# Redesigning a nanobody against a DUF2470 protein

One glutamate, on a strand of the target, stood out in the starting model because the nanobody surrounded it with aromatic and positively charged side chains. The target was a DUF2470 domain-containing protein from Actinomycetota, possibly a single domain of the full protein. Every structure and outcome here came from a predictive model, not an experiment, and real binding may differ.

Target sequence: MSNPFAPEVIEAITHHMNTDHIADTLVICQGAGGRPDAEDARMTGFDATGADFAVTAAGVESAVRIAWARPLSERAEVRPEIVRLYKSSVGE

Starting nanobody: QVQLVESGGGLVQPGGSLRLSCVASGFTGRISVVNWFRQAPGKEREFVAGVFVGLGALYYADSVKGRFTVSRDDAKNTVYLQMNSLKPEDTGVYYCKRYDPRGSILLWGQGTQVTVSS

In silico complex, binder last:
């Protein structure tokens, strides 16, 4: 199944989250991602239906997938969805 | 100038109790996400308990459920970990970790030693 996002768009957003929003990424994984036990997290990519993360708990890395509220096709839709996941994780 | 300080650790016999405190200074925001982790010598640091205010939830590692309780005092900007029925396996350095949304940062305290030994 094709991803509507170009590889360079995925890489740019993923890199931004992993350099400038490391703490936010962890909180998203702990909350919306259902991994309150995570010590660390990073974004690994996304597609039309959701975002992928790697979380570490007690030295063990595992994958976490969080669905978007609706399918996305444009770069401009991604940031609002990440913000929505963040707000749901910290209680707005 | 933001700091987290854990306190309340010590030496206790099996079956005993301790209450840990995690006090934040220099924070102006409300408590939102605070986690307790612990690390025994030679082991990976592991999650113990956490408060997630936005989710309306407290979470506990399976190994401490029913024995440990997390609570908070928003007026004192403090999170507590009440540890009851302590076991030798609970020995380790206990750290608090707090999310600060104003810089998108996670802060760790320096840790407080808990030793459960007869």
């Amino acid at each position: 199944m094709s991803n509507p996002f170009a590889p360079e768009v995925i890489e740019a957003i993923t890199h931004h989250m992993n350099t400038d929003h490391i703490a936010d990424t962890l909180v998203i994984c702990q909350g919306a991602g259902g991994r309150p036990d995570a010590e660390d997290a990073r974004m690994t990519g996304f597609d039309a239906t959701g975002a992928d993360f790697a979380v570490t708990a007690a030295g063990v890395e595992s994958a976490v997938r969080i669905a978007w509220a609706r399918p996305l096709s444009e770069r401009a839709e991604v940031r609002p969805e990440i913000v929505r996941l963040y707000k749901s994780s910290v209680g707005e | 100038q933001v700091q987290l300080v854990e306190s309340g650790g010590g030496l206790v016999q099996p079956g005993g109790s301790l209450r840990l405190s995690c006090v934040a200074s220099g924070f102006t925001g409300r408590i939102s996400v605070v986690n307790w982790f612990r690390q025994a010598p030679g082991k990976e640091r592991e999650f113990v308990a956490g408060v997630f205010v936005g989710l309306g939830a407290l979470y506990y590692a399976d190994s401490v459920k029913g024995r440990f309780t997390v609570s908070r005092d928003d007026a004192k900007n403090t999170v507590y970990l009440q540890m009851n029925s302590l076991k030798p396996e609970d020995t380790g350095v206990y750290y608090c970790k707090r999310y600060d949304p104003r810089g998108s940062i996670l802060l760790w305290g320096q840790g407080t030693q808990v030793t459960v030994s007869s």

Numbering runs sequentially along each chain, without an antibody scheme. The glutamate was target Glu39, which met binder Phe37, Arg45, Lys97 and Trp108. The binder's CDR3 loop lay against helical residues around target Asp24 and Tyr86, while CDR2 reached target Pro36 and Ser89. Each round swapped binder residues in the parent sequence, meaning the best design up to that point.

## Round 1: Pro101 to Ala

Swapping Pro101 to Ala made predicted affinity much lower. This CDR3 proline had only grazed target Tyr86, yet the variant could not be placed reliably on the target. Proline restricts the backbone, so it may have been holding the loop in shape.

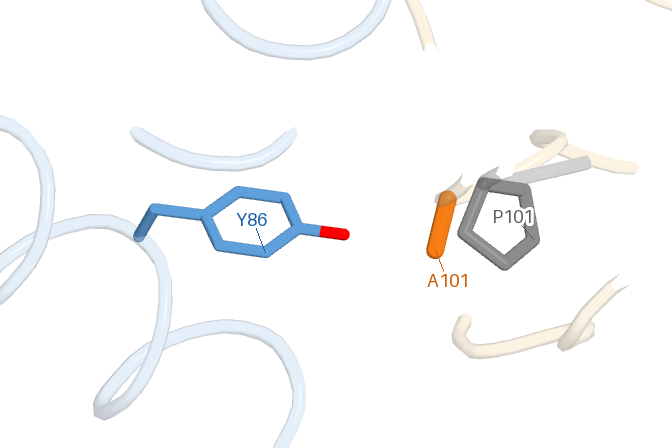
Pro101 to Ala overlaid on the parent pose near target Tyr86, with the old side chain gray, the new one orange and target residues blue. The close-ups each come from a single predicted structure, whose polar contacts are dashed; a bond that most other predictions lack is treated as absent in the text.

## Round 2: Leu106 to Phe

With Leu106 to Phe, predicted binding was improved. The CDR3 leucine had rested on target Ala23 and Leu26, and phenylalanine kept both while also reaching Val27. The larger ring probably covered this hydrophobic helix face more fully, although binder Phe52 lost its contact with target Pro36. The variant became the parent sequence.

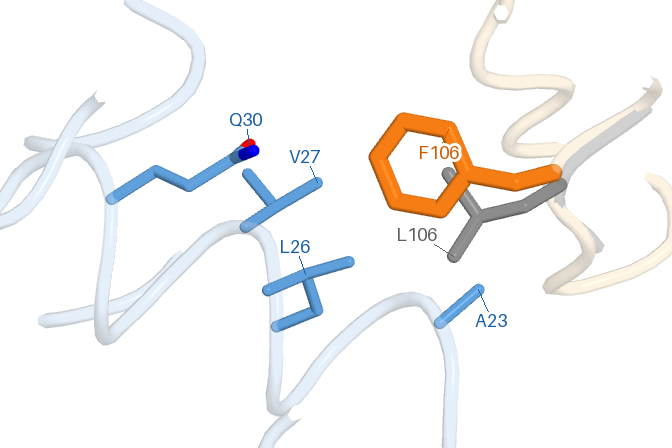
Leu106 to Phe beside target Ala23, Leu26, Val27 and Gln30.

## Round 3: Gly54 to Gln and Phe106 to Glu

Gly54 to Gln together with Phe106 to Glu had a strongly negative predicted effect, and no dependable complex emerged. Gly54, in CDR2, had brushed target Val90 and Gly91. Glutamine added bulk there, while glutamate brought a charge to the hydrophobic patch under Phe106. Either could have been responsible.

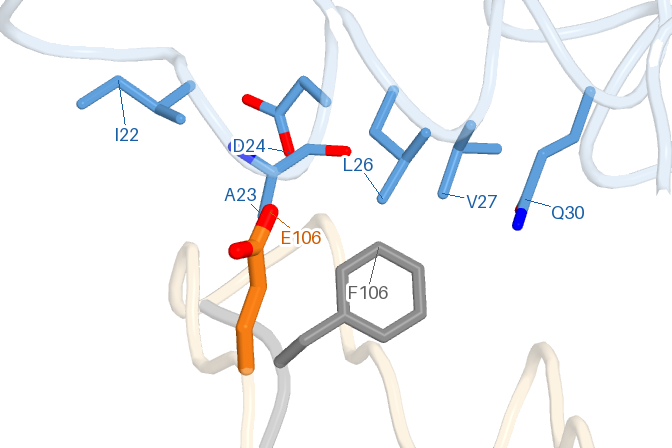
Phe106 to Glu overlaid on the parent pose near target Ala23, Leu26 and Val27.

## Round 4: Gly54 to Leu

Gly54 to Leu alone was far inferior by the score. The light touch on target Val90 and Gly91 gave way to an uncertain binding mode. Both a polar and a nonpolar replacement had now appeared in poor variants, suggesting that the loop needed glycine's small size or backbone freedom.

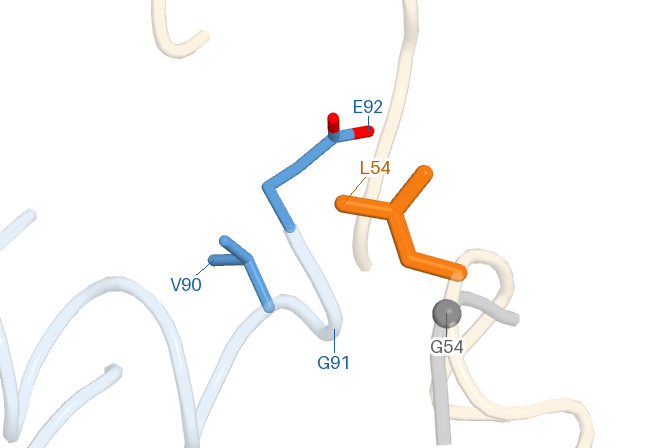
Gly54 to Leu overlaid on the parent pose near target Val90, Gly91 and Glu92.

## Round 5: Val33 to Ala and Leu55 to Phe

Pairing Val33 to Ala with Leu55 to Phe sharply reduced predicted binding. Val33, in CDR1, had skimmed target Gln30, and Leu55, in CDR2, had leaned on Ser89. The model found no convincing placement, and the effects of shrinking one residue and enlarging the other could not be separated.

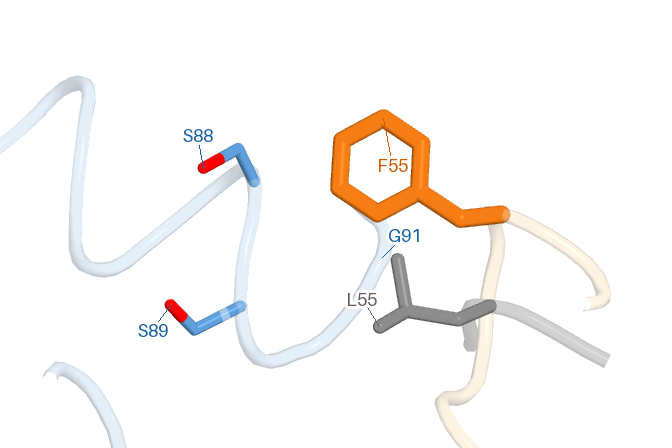
Leu55 to Phe near target Ser88, Ser89 and Gly91.

## Round 6: Val33 to Leu

Predicted affinity was much lower with Val33 to Leu. Leucine touched target Gln30 as lightly as valine had, but binder Leu55 lost its hold on target Ser89. The longer side chain may have nudged CDR2, though the contacts hardly explained so large a drop.

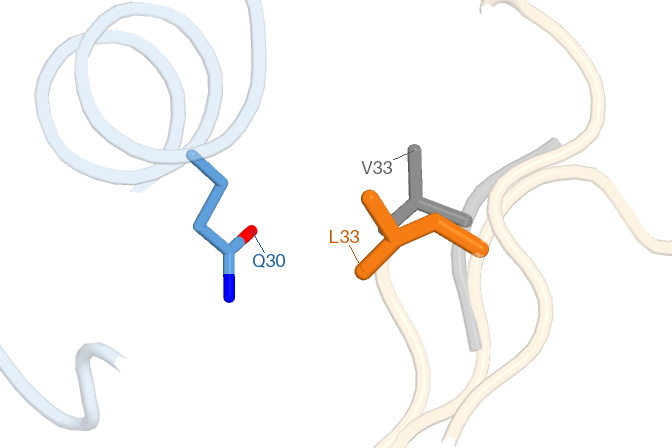
Val33 to Leu beside target Gln30.

## Round 7: Tyr59 to Asp

The predicted effect of Tyr59 to Asp was strongly negative. This CDR2 tyrosine had lain against target Pro36, and the variant had no trustworthy pose. Aromatic rings pair well with proline, whereas aspartate offers little nonpolar surface and might also have been repelled by target Asp37.

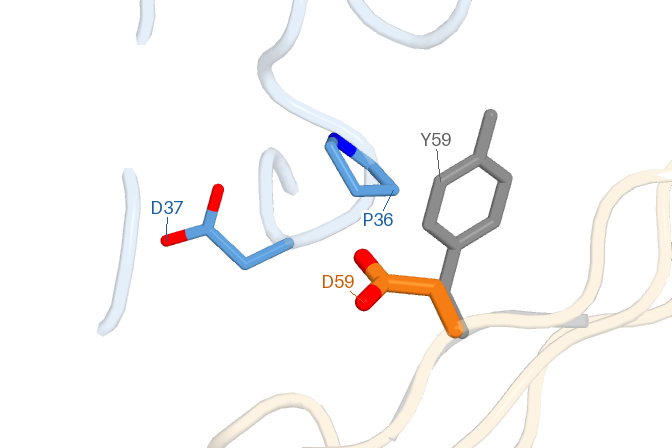
Tyr59 to Asp overlaid on the parent pose near target Pro36 and Asp37.

## Round 8: Phe52 to Ile and Pro101 to Glu

Phe52 to Ile combined with Pro101 to Glu proved far inferior by the score, leaving the binder's placement unresolved. Phe52, in CDR2, had rested on target Gln30, and Pro101 had grazed Tyr86. Losing the proline had been enough to do this in round 1, so little could be concluded about isoleucine.

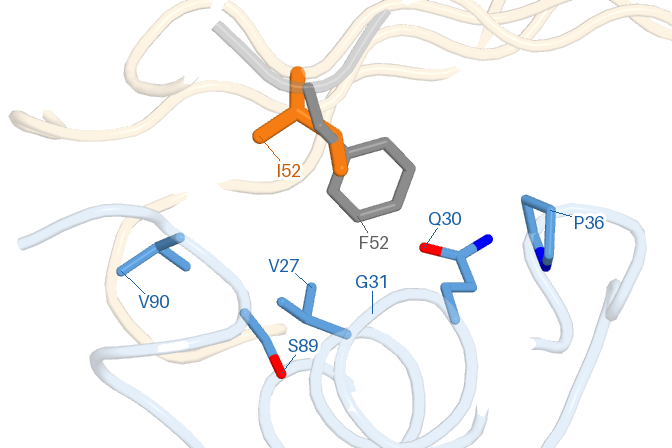
Phe52 to Ile overlaid on the parent pose near target Gln30, Pro36 and Ser89.

## Round 9: Phe52 to Asn and Ala57 to Lys

Predicted affinity was higher with Phe52 to Asn and Ala57 to Lys. Position 52 traded its packing on target Gln30 for a hydrogen bond to the backbone of Ser89, and binder Asn35 lost its hydrogen bond to Gln30. Position 57, also in CDR2, made no lasting target contact as either residue. The new backbone bond was a plausible source of the gain, but neither swap was tested alone. Both were carried into the new parent sequence.

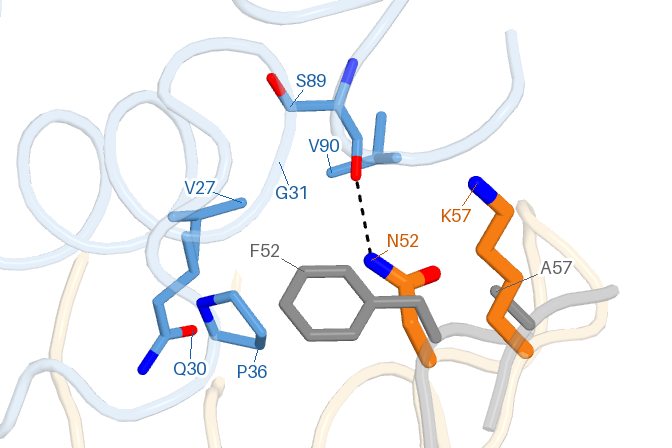
Phe52 to Asn and Ala57 to Lys, with target Gln30, Pro36, Ser89 and Val90.

## Round 10: Leu55 to Ser

Leu55 to Ser left predicted binding greatly reduced. Leucine had pressed against target Ser89, whereas serine only brushed Val90 and Gly91. The short, polar side chain probably could not fill the same space.

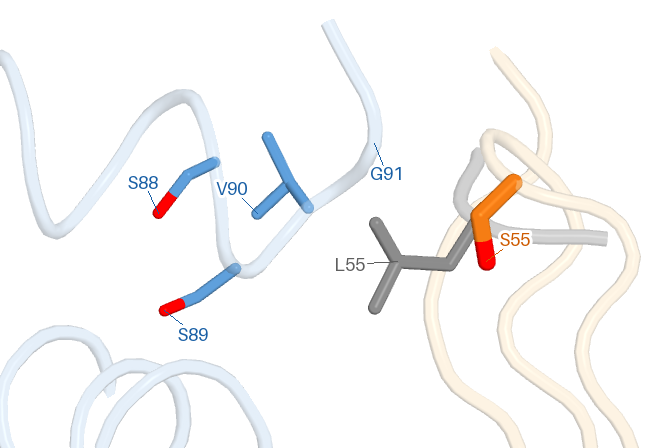
Leu55 to Ser near target Ser88, Ser89, Val90 and Gly91.

## Round 11: Tyr99 to Lys

Tyr99 to Lys gave a much lower predicted affinity. In CDR3, the tyrosine had packed against target Ala23, Val27 and Tyr86 and hydrogen-bonded to Asp24 and Tyr86. Lysine kept the packing and the Tyr86 bond, and formed a salt bridge with Asp24. Binder Leu55 gained contact with target Val90, but binder Ser104 lost its bond to Asp24.

These contacts alone did not explain the size of the loss. A flexible, charged chain may have fitted this partly hydrophobic site less well than a rigid ring, even with a salt bridge.

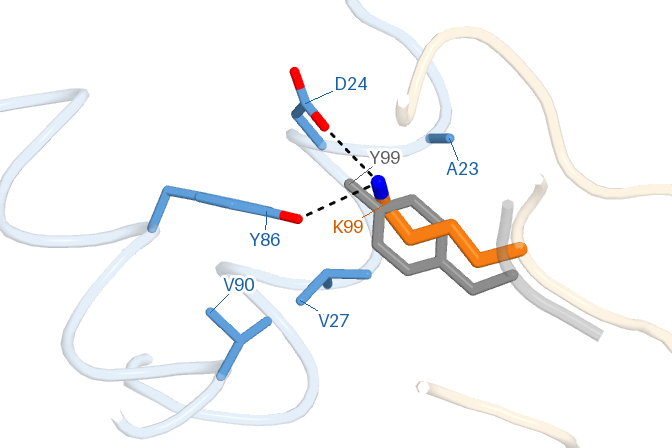
Tyr99 to Lys among target Ala23, Asp24, Val27 and Tyr86.

## Round 12: Tyr99 to Gly

For Tyr99 to Gly, the predicted effect was heavily negative, and no credible complex formed. Glycine had no side chain to cover target Ala23 and Val27 or to bond with Asp24 and Tyr86, and it probably loosened CDR3 as well.

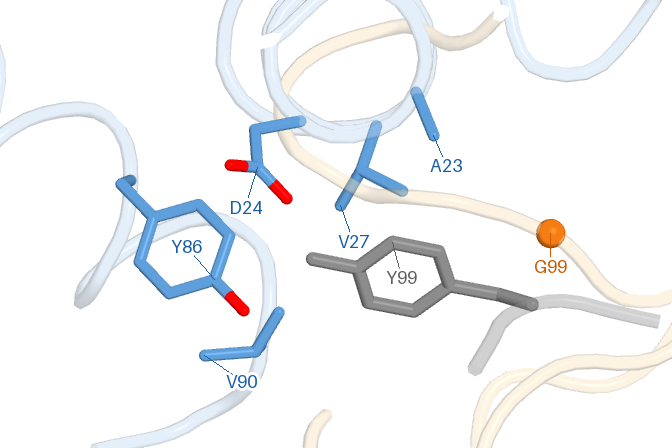
Tyr99 to Gly overlaid on the parent pose near target Ala23, Asp24, Val27 and Tyr86.

## Round 13: Pro101 to Leu and Ser104 to Tyr

Pro101 to Leu with Ser104 to Tyr came out far inferior by the score, without a settled pose. The proline beside target Tyr86 was gone again, and a bulky ring replaced the CDR3 serine that had hydrogen-bonded to target Asp24. The proline loss might have sufficed, so the tyrosine's role stayed unclear.

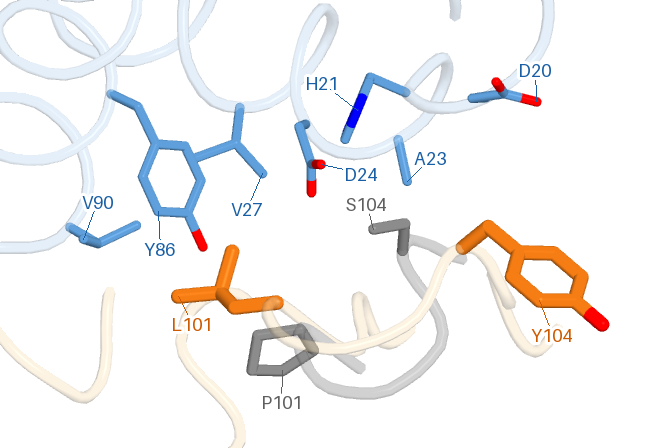
Ser104 to Tyr and Pro101 to Leu overlaid on the parent pose near target Asp20, His21, Asp24 and Tyr86.

## Round 14: Tyr59 to Asn and Tyr99 to Lys

Predicted binding was severely reduced by Tyr59 to Asn plus Tyr99 to Lys. The swaps removed the ring on target Pro36 and the ring beside Asp24 and Tyr86, and the model could not dock the variant with confidence. Lys99 alone had retained a pose, hinting that losing Tyr59 did further harm even without adding a negative charge.

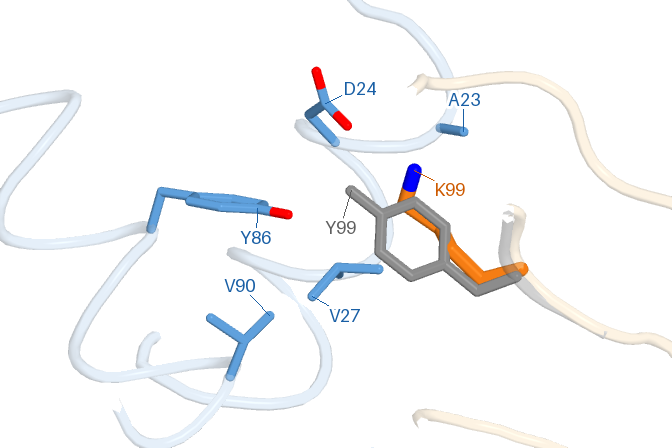
Tyr99 to Lys overlaid on the parent pose near target Asp24, Val27 and Tyr86.

## Round 15: Leu55 to Tyr

Leu55 to Tyr lowered predicted affinity. Tyrosine kept leucine's contact with target Ser89, added packing on Gly31 and Ser88, and hydrogen-bonded to the backbone of Gly31 and Ala32. The richer contacts did not account for the result; perhaps accommodating the ring strained CDR2.

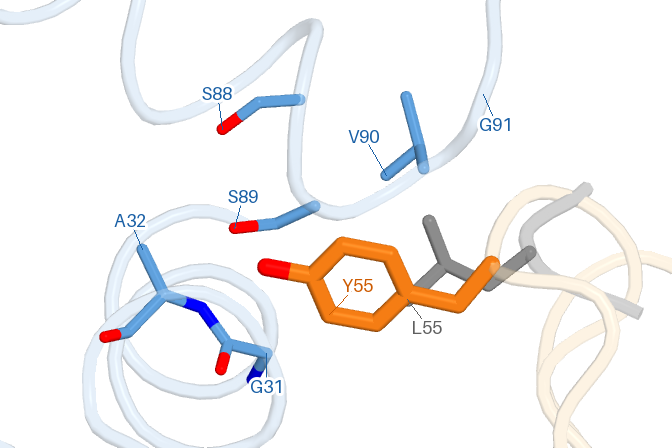
Leu55 to Tyr among target Gly31, Ala32, Ser88 and Ser89.

## Round 16: Ile105 to Leu

With Ile105 to Leu, predicted binding was essentially unchanged. Both side chains made only glancing contact with target Ala23, consistent with a peripheral CDR3 position that tolerated a similar residue. The parent sequence kept isoleucine.

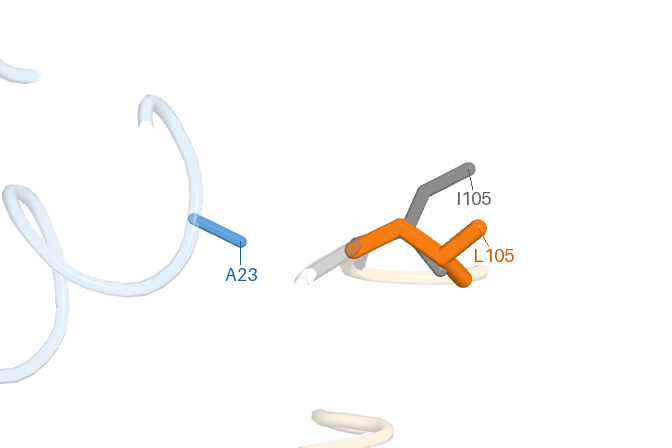
Ile105 to Leu beside target Ala23.

## Round 17: Tyr99 to Ile

Tyr99 to Ile had a large negative predicted effect. Isoleucine lay against target Ala23, Leu26 and Val27, but lost Tyr86 and the hydrogen bond to Asp24. Binder Ser104 switched from Asp24 to the backbone of target Asp20, and binder Phe106 exchanged target Val27 for Ile22. CDR3 appeared to have shifted, suggesting that hydrophobic packing alone could not replace tyrosine.

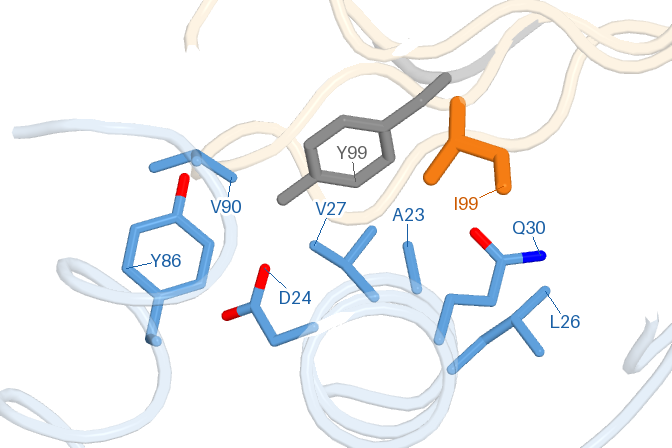
Tyr99 to Ile among target Ala23, Asp24, Leu26, Val27 and Tyr86.

## The final design

The best design came from round 9 and carried Phe52 to Asn, Ala57 to Lys and Leu106 to Phe. It was far superior to the start by the score, and its interface was modelled with confidence.

Final nanobody: QVQLVESGGGLVQPGGSLRLSCVASGFTGRISVVNWFRQAPGKEREFVAGVNVGLGKLYYADSVKGRFTVSRDDAKNTVYLQMNSLKPEDTGVYYCKRYDPRGSIFLWGQGTQVTVSS

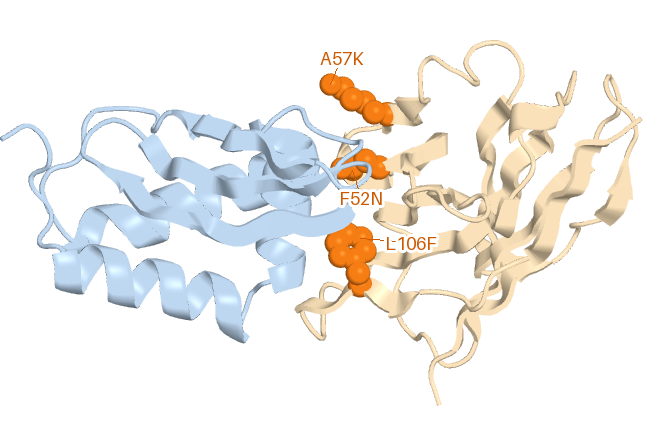
The final complex, with the target pale blue, the binder pale orange and the side chains that differ from the start as orange spheres.

## What this target wants from a binder

On the target's helical face, the predictions favored aromatic residues. Binder Tyr99 combined packing with hydrogen bonds to target Asp24 and Tyr86, supported by the small hydroxyl side chain of Ser104, while Phe106 covered target Ala23, Leu26 and Val27. In CDR2, they favored a ring at position 59 against target Pro36, a medium-sized leucine at 55 against Ser89, and the polar Asn52, tested only alongside Lys57, bonding to the Ser89 backbone.

The remaining contacts were present in both the first and final models but were never varied. Binder Phe37, Arg45, Lys97 and Trp108 surrounded target Glu39, Phe47 met target Pro36 and Asp37, and Glu44 met target Ala58 and Gly59.

The predictions argued against replacing Tyr99 or Tyr59, making Leu55 much smaller or larger, and disturbing Val33, Gly54 or Pro101, which scarcely touched the target but may have shaped the loops. An extra salt bridge or hydrogen bond did not by itself mean higher predicted affinity.